# Tuning a minibinder against a bacterial ferritin-like protein

The target was a bacterial protein containing a ferritin-like diiron domain. Its binding site combined a helical face, including Leu31, Phe34, Phe38, Leu64 and Glu68, with a strand from Leu83 to Ser88 and the glycine-rich loop after it. All structures and changes in binding described here were computed, not measured.

Target sequence: MADAGADGGYTMNPKRNEIVEELNRLMAEELEGFLRYFQIRYRLKGIDRLAADKFFAHALEETLEHAEDIAKQIRSLGETPRLNIHLSAGGGPTTLTEALQETLAVEQQALDAYKEMLPRVVGDPVLEDFIRKQISTETEHVQEIKTLLG

Starting binder sequence: DEELDEKLLKLFKKIIELAFAISIAVHAGDDEGAAKLEKELEKVIDEFNKVNKKGGLVSIDVTSDDDGDLDITIRAKNFDKFLEYLRRLIRQ

Here is the predicted structure of the unmutated complex.
Amino acid sequence: MADAGADGGYTMNPKRNEIVEELNRLMAEELEGFLRYFQIRYRLKGIDRLAADKFFAHALEETLEHAEDIAKQIRSLGETPRLNIHLSAGGGPTTLTEALQETLAVEQQALDAYKEMLPRVVGDPVLEDFIRKQISTETEHVQEIKTLLG
Amino acid sequence: DEELDEKLLKLFKKIIELAFAISIAVHAGDDEGAAKLEKELEKVIDEFNKVNKKGGLVSIDVTSDDDGDLDITIRAKNFDKFLEYLRRLIRQ
């Protein structure tokens, strides 16, 4: 299992490899969300479209910032970010409420994933600080969306 | 090459827009419109792949599922360049 001695250390830590895999998955999910946000303006109408455009303009920029931050952490762990996006171009929301519900589900899954990672990164202050920051940010997003949904 | 990068960005944007436009046409029952857009998408993907052949920004594969919706798979060789292109999409 742990065959570390000759490798220079990069493949010897299964928990680090699991963390990098999870970070790559979360990075891909951020970028999948980015691409789906372009779709929303084609499906929403009237005031819902105007409100969604305003809400998602900020979300688009923040999504790219998150993906870049995740990539920096992957690199600090000695790995190269791997991008593998799967996006279905169908079945998307037709109301603002549906779009917010879908976004809430995605944000909650990301928050849960970061919370699950936190105990696995204790002892690495830089990575622990990064994970705690993501938890704080995703918690704020979840709360904001819940408030909008009322 | 800056001119090449601009061409790749425009083609990438077009592929994404067409994929979602096709999904909208399919859900609206506009089979003739969807077929027309699918032919255009095929041409744009072919052009993207030709321009992208030298070490390419991303690879893009588009397939249809059982409901007629498109599945898009994107893999990037140069992650930082891909993020730059997405930022430029926001600014347009």
């Amino acid at each position: 299992m742990a065959d570390a001695g000759a490798d220079g250390g990069y493949t010897m830590n299964p928990k680090r490899n699991e963390i990098v895999e999870e970070l790559n998955r979360l990075m891909a999910e951020e970028l999948e969300g980015f691409l789906r946000y372009f779709q929303i303006r084609y499906r929403l109408k009237g005031i819902d479209r105007l409100a969604a455009d305003k809400f998602f303009a900020h979300a688009l920029e923040e999504t790219l910032e998150h993906a870049e931050d995740i990539a920096k952490q992957i690199r600090s762990l000695g790995e190269t970010p791997r991008l593998n996006i799967h996006l279905s171009a169908g079945g998307g929301p037709t109301t603002l409420t549906e779009a917010l519900q879908e976004t809430l589900a995605v944000e909650q899954q990301a928050l849960d994933a970061y919370k699950e990672m936190l105990p696995r990164v204790v002892g690495d202050p830089v990575l622990e600080d990064f994970i705690r920051k993501q938890i704080s940010t995703e918690t704020e997003h979840v709360q904001e969306i819940k408030t909008l949904l009322g | 090459d800056e001119e090449l990068d601009e061409k790749l960005l425009k083609l990438f944007k077009k592929i994404i827009e067409l994929a979602f436009a096709i999904s909208i046409a399919v859900h609206a029952g506009d089979d003739e419109g969807a077929a027309k857009l699918e032919k255009e998408l095929e041409k744009v993907i072919d052009e993207f792949n030709k321009v992208n052949k030298k070490g390419g920004l991303v690879s893009i594969d588009v397939t249809s599922d059982d409901d007629g919706d498109l599945d898009i798979t994107i893999r990037a060789k140069n992650f930082d360049k891909f993020l730059e292109y997405l930022r430029r999409l926001i600014r347009q």

The 92-residue binder met this site in three ways. Its second strand paired with the target's strand through backbone hydrogen bonds, its third helix lay against the helical face, and its first helix reached the loop. Each design was built on the best one so far, called the working design, and compared with it.

## L86N

With L86N, the binder was predicted to grip the target more loosely than the starting design did. Binder Leu86, on the third helix, had rested against target Phe34 and Leu64. Asparagine touched the same residues, but probably paid for placing a polar amide among side chains that could not hydrogen-bond with it. Leucine was kept.

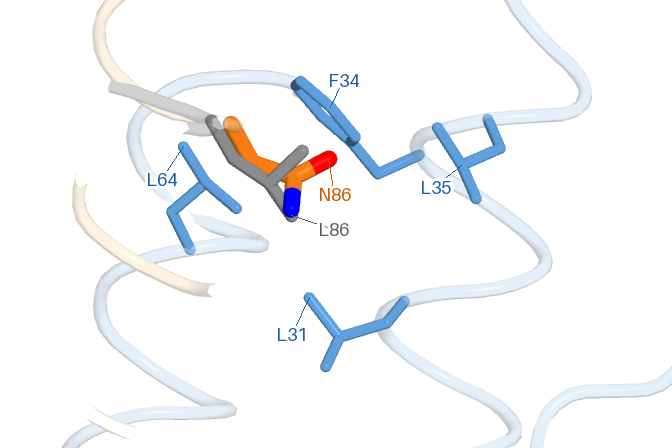
L86N beside target Leu31, Phe34, Leu35 and Leu64, with the old side chain in gray, the new one in orange and target residues in blue. Only one of the repeated predictions is pictured each time, with dashes for its possible hydrogen bonds; only those that persist from model to model count as bonds in the text.

## S23Y/I74T/L86I

S23Y/I74T/L86I greatly hurt predicted binding and was discarded. On the binder's first helix, Tyr23 reached target Arg43 and hydrogen-bonded to the backbone of Gly91, whereas serine had bonded to that of Ala89. Binder Ile86 kept leucine's partners. On the second strand, Thr74 touched target Leu83 but lost isoleucine's packing and backbone hydrogen bond with Ile85. Weaker strand pairing was a plausible cause, although no mutation was tested alone.

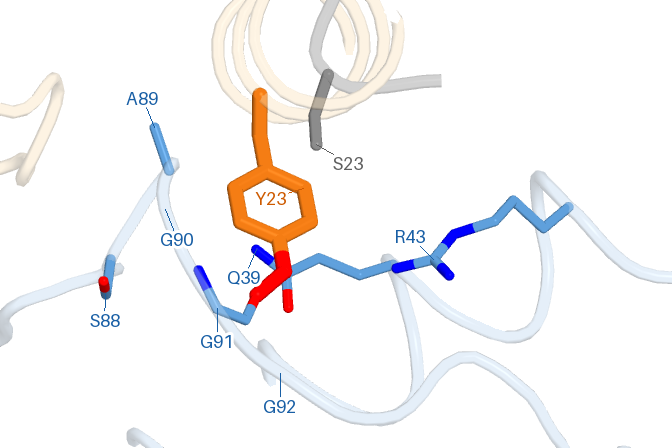
S23Y with target Gln39, Arg43 and Ser88 through Gly92.

## S23R

The S23R variant was expected to keep about the same affinity. Binder Ser23 had contacted only target Ala89, while arginine stretched along the loop, hydrogen-bonding to Gln39 and the backbones of Ser88, Gly91 and Pro93. The cost of immobilizing and desolvating a long, charged side chain may have cancelled those gains. Serine stayed.

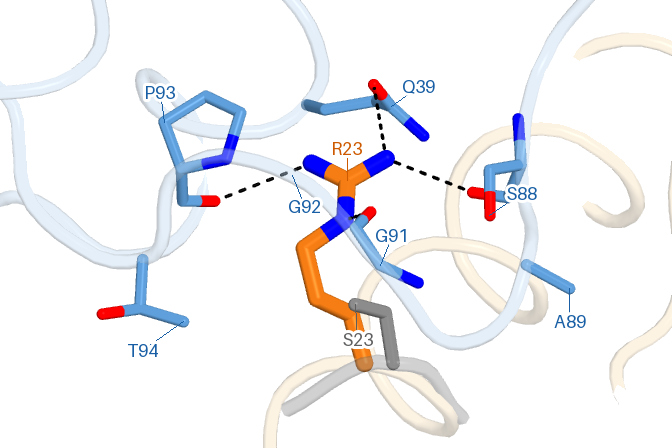
S23R with target Gln39, Ser88, Ala89 and Gly91 through Thr94, the old binder laid onto the new pose.

## I24E/L89T/I90L

Against the working design, I24E/L89T/I90L roughly tied on predicted affinity. Binder Ile24 had only grazed target Arg43, and glutamate formed a salt bridge with it. On the third helix, Thr89 still met target Phe38, and Leu90 still met Phe34, Leu60 and Glu61. The salt bridge may have been worth little, or been offset by threonine's smaller nonpolar surface. None of the mutations was retained.

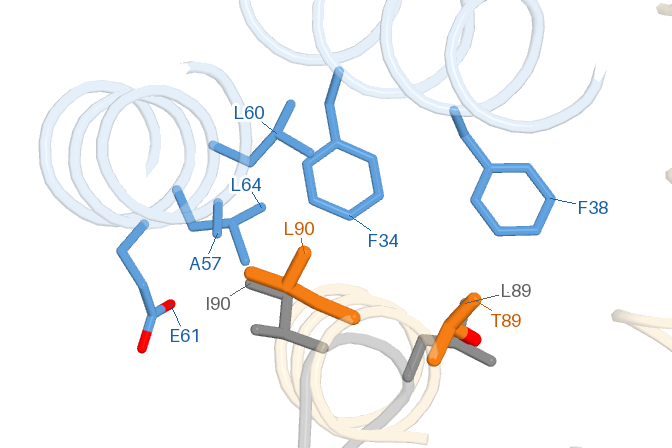
I90L and L89T with target Phe34, Phe38, Leu60, Glu61 and Leu64.

## F20M/F82K/L86F

Once F20M/F82K/L86F was introduced, the modelled grip loosened, so the starting design remained in place. Binder Met20 kept phenylalanine's contact with target Gln39 but traded Leu87 and Ala89 for Tyr42 and Arg43. Binder Phe82 had nestled against target Leu31, Leu83 and Ile85, whereas lysine found no lasting partner. Phe86 touched the same residues as leucine had. Losing the ring at position 82 was a likely contributor, since a charged side chain suits such a greasy patch poorly.

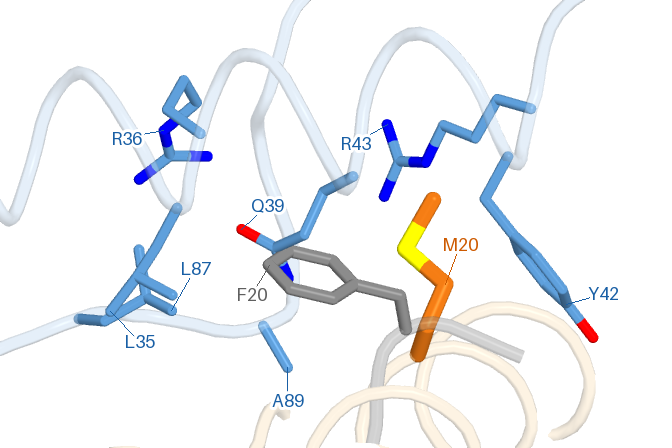
F20M with target Leu35, Gln39, Tyr42, Arg43, Leu87 and Ala89.

## H27W

H27W helped binding in the predictions and became the working design. On the binder's first helix, His27 had only brushed target Gly90, but tryptophan lay against Gly92 and Pro93. Glycine leaves the backbone exposed and proline offers a nonpolar ring, so the broad indole probably found a good surface to cover. Binder Ile16 and Phe20 also gained contact with target Phe38.

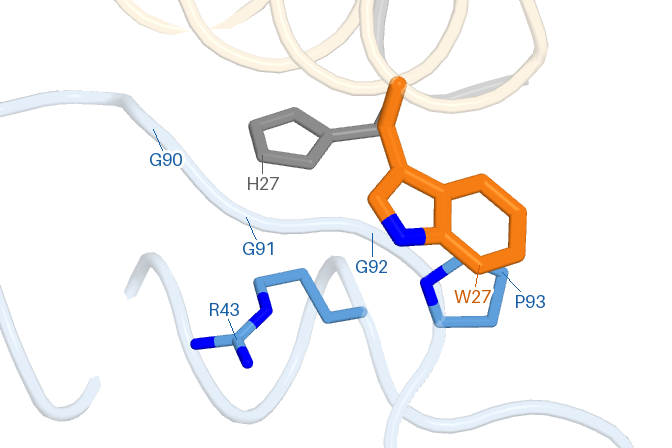
H27W with target Arg43 and Gly90 through Pro93.

## F82H

The F82H variant was predicted to lose a great deal of affinity and was dropped. Binder Phe82 had leaned on target Leu83. With histidine, no reliable bound arrangement emerged, so there were no new contacts to interpret. Together with the earlier lysine variant, this suggested that the position needed hydrophobic character, which a polar ring could not supply.

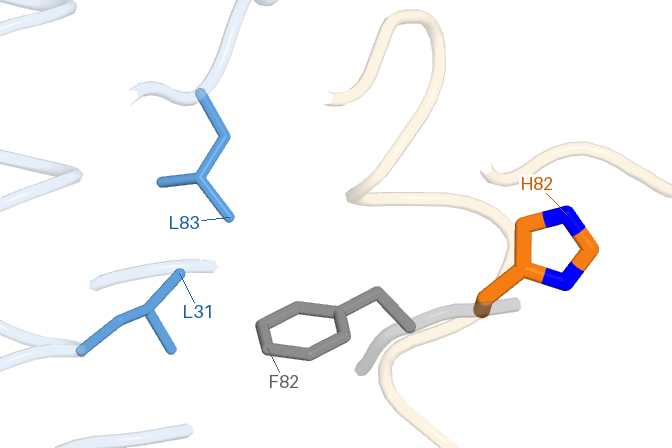
F82H with target Leu31 and Leu83.

## W27H/L86Y/I90L

W27H/L86Y/I90L lost to the working design on computed affinity and was set aside. Restoring binder His27 exchanged the contacts with target Gly92 and Pro93 for one with Thr94. Tyr86 hydrogen-bonded to the backbone of target Leu31 and gained packing there and at Leu35, but left Phe34. Binder Leu90 picked up Phe38 while losing Glu61 and Leu64. Undoing the helpful tryptophan could have explained the loss, leaving tyrosine's own effect uncertain.

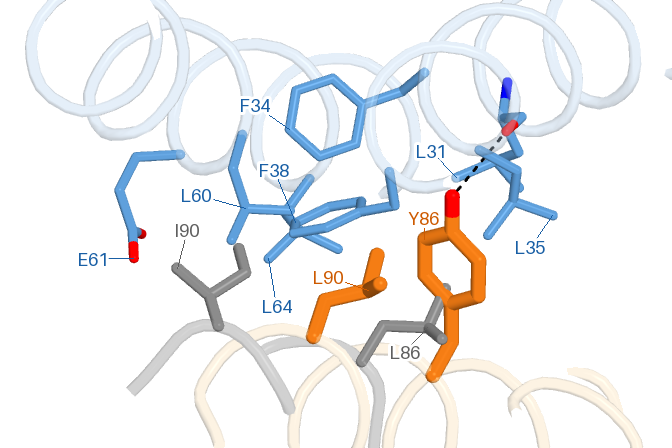
I90L and L86Y with target Leu31, Phe34, Leu35, Phe38, Leu60, Glu61 and Leu64.

## T63K

With T63K, the binder was expected to hold the target about as tightly as before. Position 63 lay on the binder's first strand, where neither threonine nor lysine made a persistent contact with the target. The added charge apparently had nothing to engage, and threonine was kept.

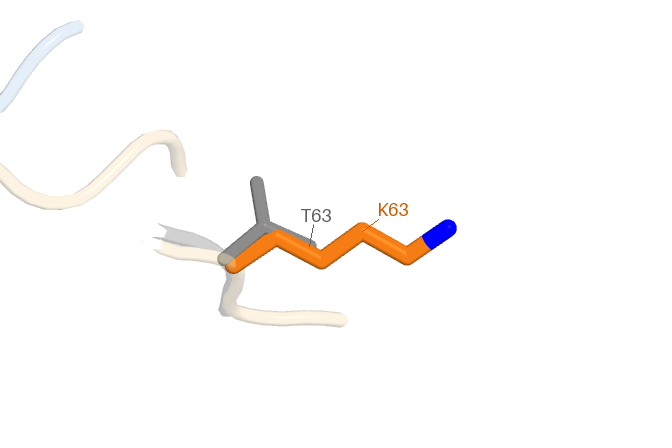
T63K, with no target residue close enough to be drawn.

## S23L

S23L hurt modelled binding and was not adopted. Leucine touched target Leu87, Ser88 and Ala89 but could not replace serine's hydrogen bond to the Ala89 backbone. Binder Leu70 also lost its backbone bond to Ala89. Since the larger arginine had been tolerated and had preserved a bond to Ala89, the problem was more likely lost hydrogen bonding than size alone.

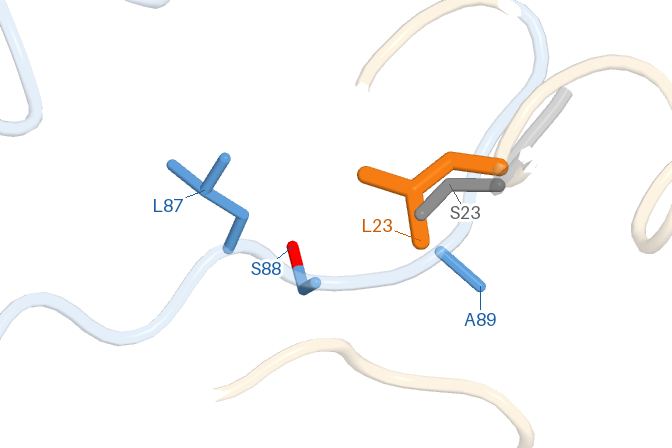
S23L with target Leu87, Ser88 and Ala89, the old binder laid onto the new pose.

## F79W

The F79W variant was expected to lose affinity. Binder Phe79, in the loop before the third helix, had touched target Met27, Leu31, Ala71, Pro81 and Leu83. Tryptophan hydrogen-bonded to the Pro81 backbone but kept its packing only with Pro81 and Leu83. Strand pairing shifted too, as binder Leu70 bonded to target Leu87 instead of Ala89. The larger ring probably fitted poorly, and the working design was unchanged.

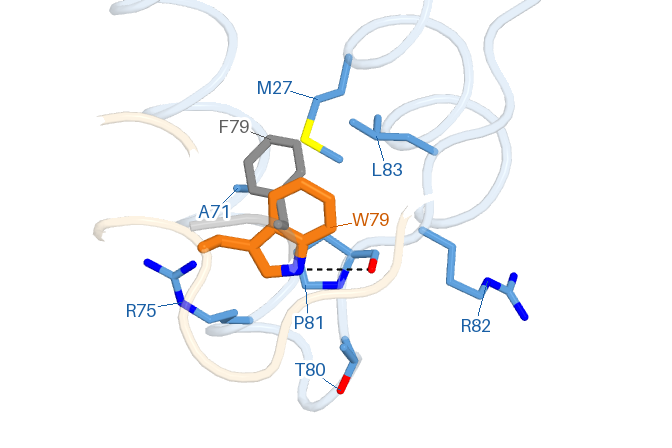
F79W with target Met27, Ala71, Arg75 and Thr80 through Leu83.

## A19K/I72E/I74L

A19K/I72E/I74L trailed the working design in predicted affinity and was rejected. Binder Ala19 had scarcely reached target Ala89, whereas lysine touched it and hydrogen-bonded to the Leu87 backbone. Binder Glu72 and Leu74 preserved their backbone bonds, and both gained side-chain contact with target Leu87. However, binder Leu70 lost its bond to Ala89, and Phe20 left target Phe38. Those losses, or the charges placed beside a leucine, may have outweighed the additions.

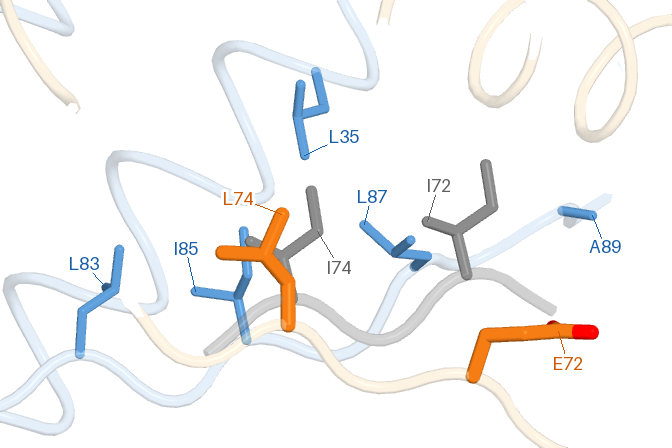
I74L and I72E with target Leu35, Leu83, Ile85, Leu87 and Ala89.

## R75Q/L86T/R87Y

After R75Q/L86T/R87Y, the binder was modelled as gripping more loosely, and the mutations were discarded. Binder Arg75 had rested on target Asn84, which glutamine hardly reached. Thr86 offered less nonpolar surface than leucine to target Phe34 and Leu64. Binder Tyr87 still touched Leu64, but replaced arginine's salt bridges to Glu61 and Glu68 with a hydrogen bond to Glu68. Any of these changes could have contributed.

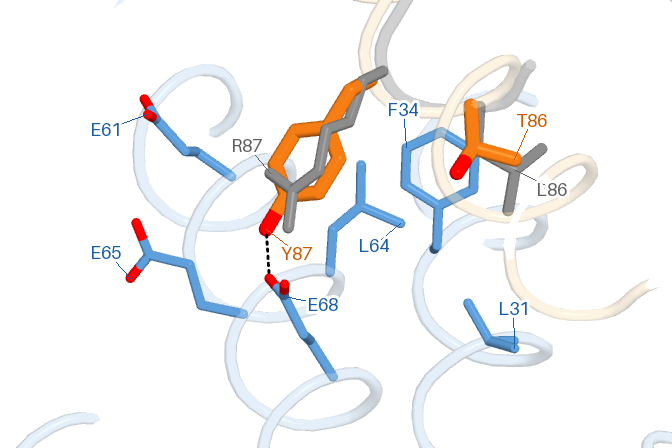
R87Y and L86T with target Leu31, Phe34, Glu61, Leu64, Glu65 and Glu68.

## I90L

On its own, I90L neither helped nor hurt predicted binding appreciably. Binder Leu90 stayed against target Leu60 and Glu61 but lost isoleucine's contacts with Phe34 and Leu64. The position, near the end of the third helix, seemed to tolerate either aliphatic shape. Isoleucine was kept.

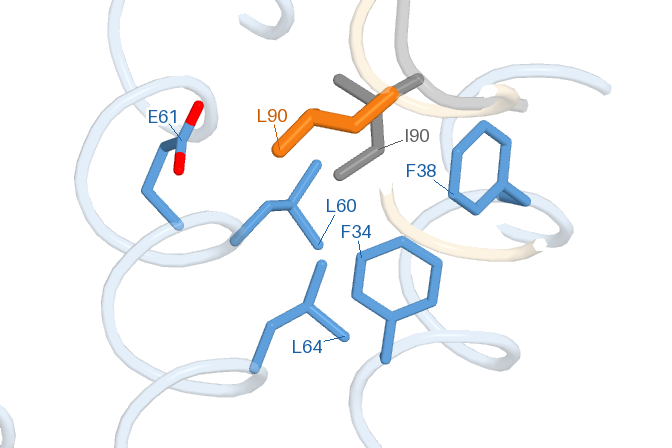
I90L with target Phe34, Phe38, Leu60, Glu61 and Leu64.

## T73H/F79S/L86F

The T73H/F79S/L86F variant was predicted to gain a great deal of affinity and became the working design. Binder Thr73 had hydrogen-bonded to target His86, whereas histidine packed against that residue and bonded to Asn84. Ser79 gave up phenylalanine's extensive packing. Meanwhile, binder Phe86 left target Leu64, kept Phe34 and reached Leu31, Leu35, Leu83 and Ile85.

The earlier L86F, made with Phe79 still present, had reached only Phe34 and Leu64. Because Phe79 had itself contacted target Leu31 and Leu83, shrinking it may have let Phe86 settle between the target's helix and strand. That remained an inference, as none of the three mutations was isolated.

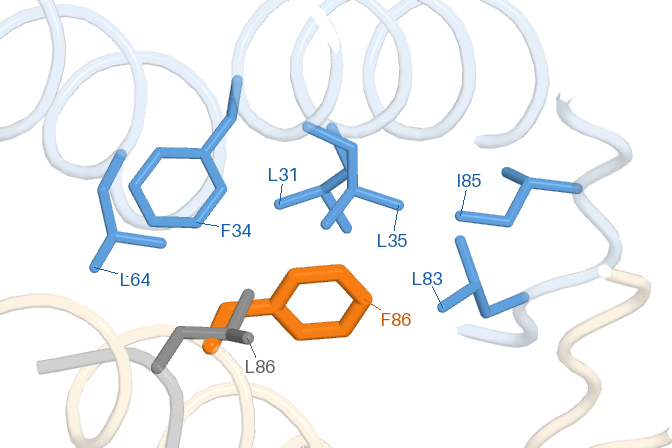
L86F with target Leu31, Phe34, Leu35, Leu64, Leu83 and Ile85.

## I72F/L83W/R87N

Against the working design, I72F/L83W/R87N lost heavily on computed affinity and was not kept. Binder Ile72 had paired with target Leu87 and touched Ala89, binder Leu83 had met Leu31 and Glu68, and binder Arg87 had bridged Glu61 and Glu68. The variant gave no trustworthy complex, so its contacts could not explain the result. Crowding by the larger rings and loss of the positive charge were both plausible causes.

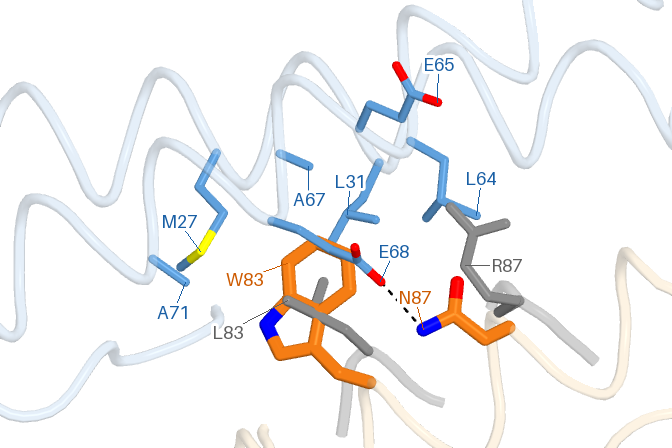
L83W and R87N with target Met27, Leu31, Leu64, Glu65, Ala67, Glu68 and Ala71.

## The resulting design

The best design overall carried H27W/T73H/F79S/L86F. It was predicted to bind far better than the starting design, with a confidently modelled interface.

Final binder sequence: DEELDEKLLKLFKKIIELAFAISIAVWAGDDEGAAKLEKELEKVIDEFNKVNKKGGLVSIDVTSDDDGDLDIHIRAKNSDKFLEYFRRLIRQ

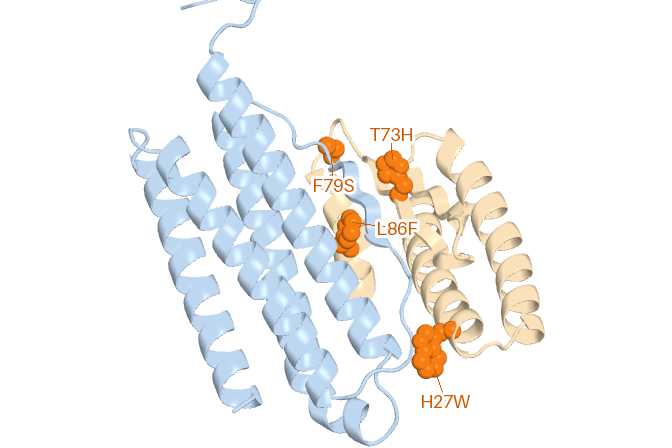
The whole final complex, with the target in pale blue, the binder in pale orange and side chains that differ from the start as orange spheres.

## What this target wants from a binder

The predictions favored an intact strand pairing, with binder Leu70, Ile72, Ile74 and Ala76 bonded to the backbones of target Ala89, Leu87, Ile85 and Leu83. Designs that broke the bond at position 70 or 74 fared worse.

On the helical face, they favored hydrophobic side chains: phenylalanine at binder position 82, leucine at 83, and isoleucine or leucine at 90. Phe86 did best in the company of Ser79 and His73, and did not guarantee a gain elsewhere. The best design also kept binder Arg87 and Asp80, which paired with target Glu61 and Glu68 and with target Arg75, respectively.

Along the first helix, binder Phe20 covered target Phe38, Tyr42 and Leu87. The predictions favored tryptophan at position 27, over target Gly92 and Pro93, and a residue at 23 that hydrogen-bonded to the Ala89 backbone. They argued against polar replacements at 82, small polar ones at 86, leucine at 23 and tryptophan at 79. Extra contacts alone did not reliably improve predicted binding.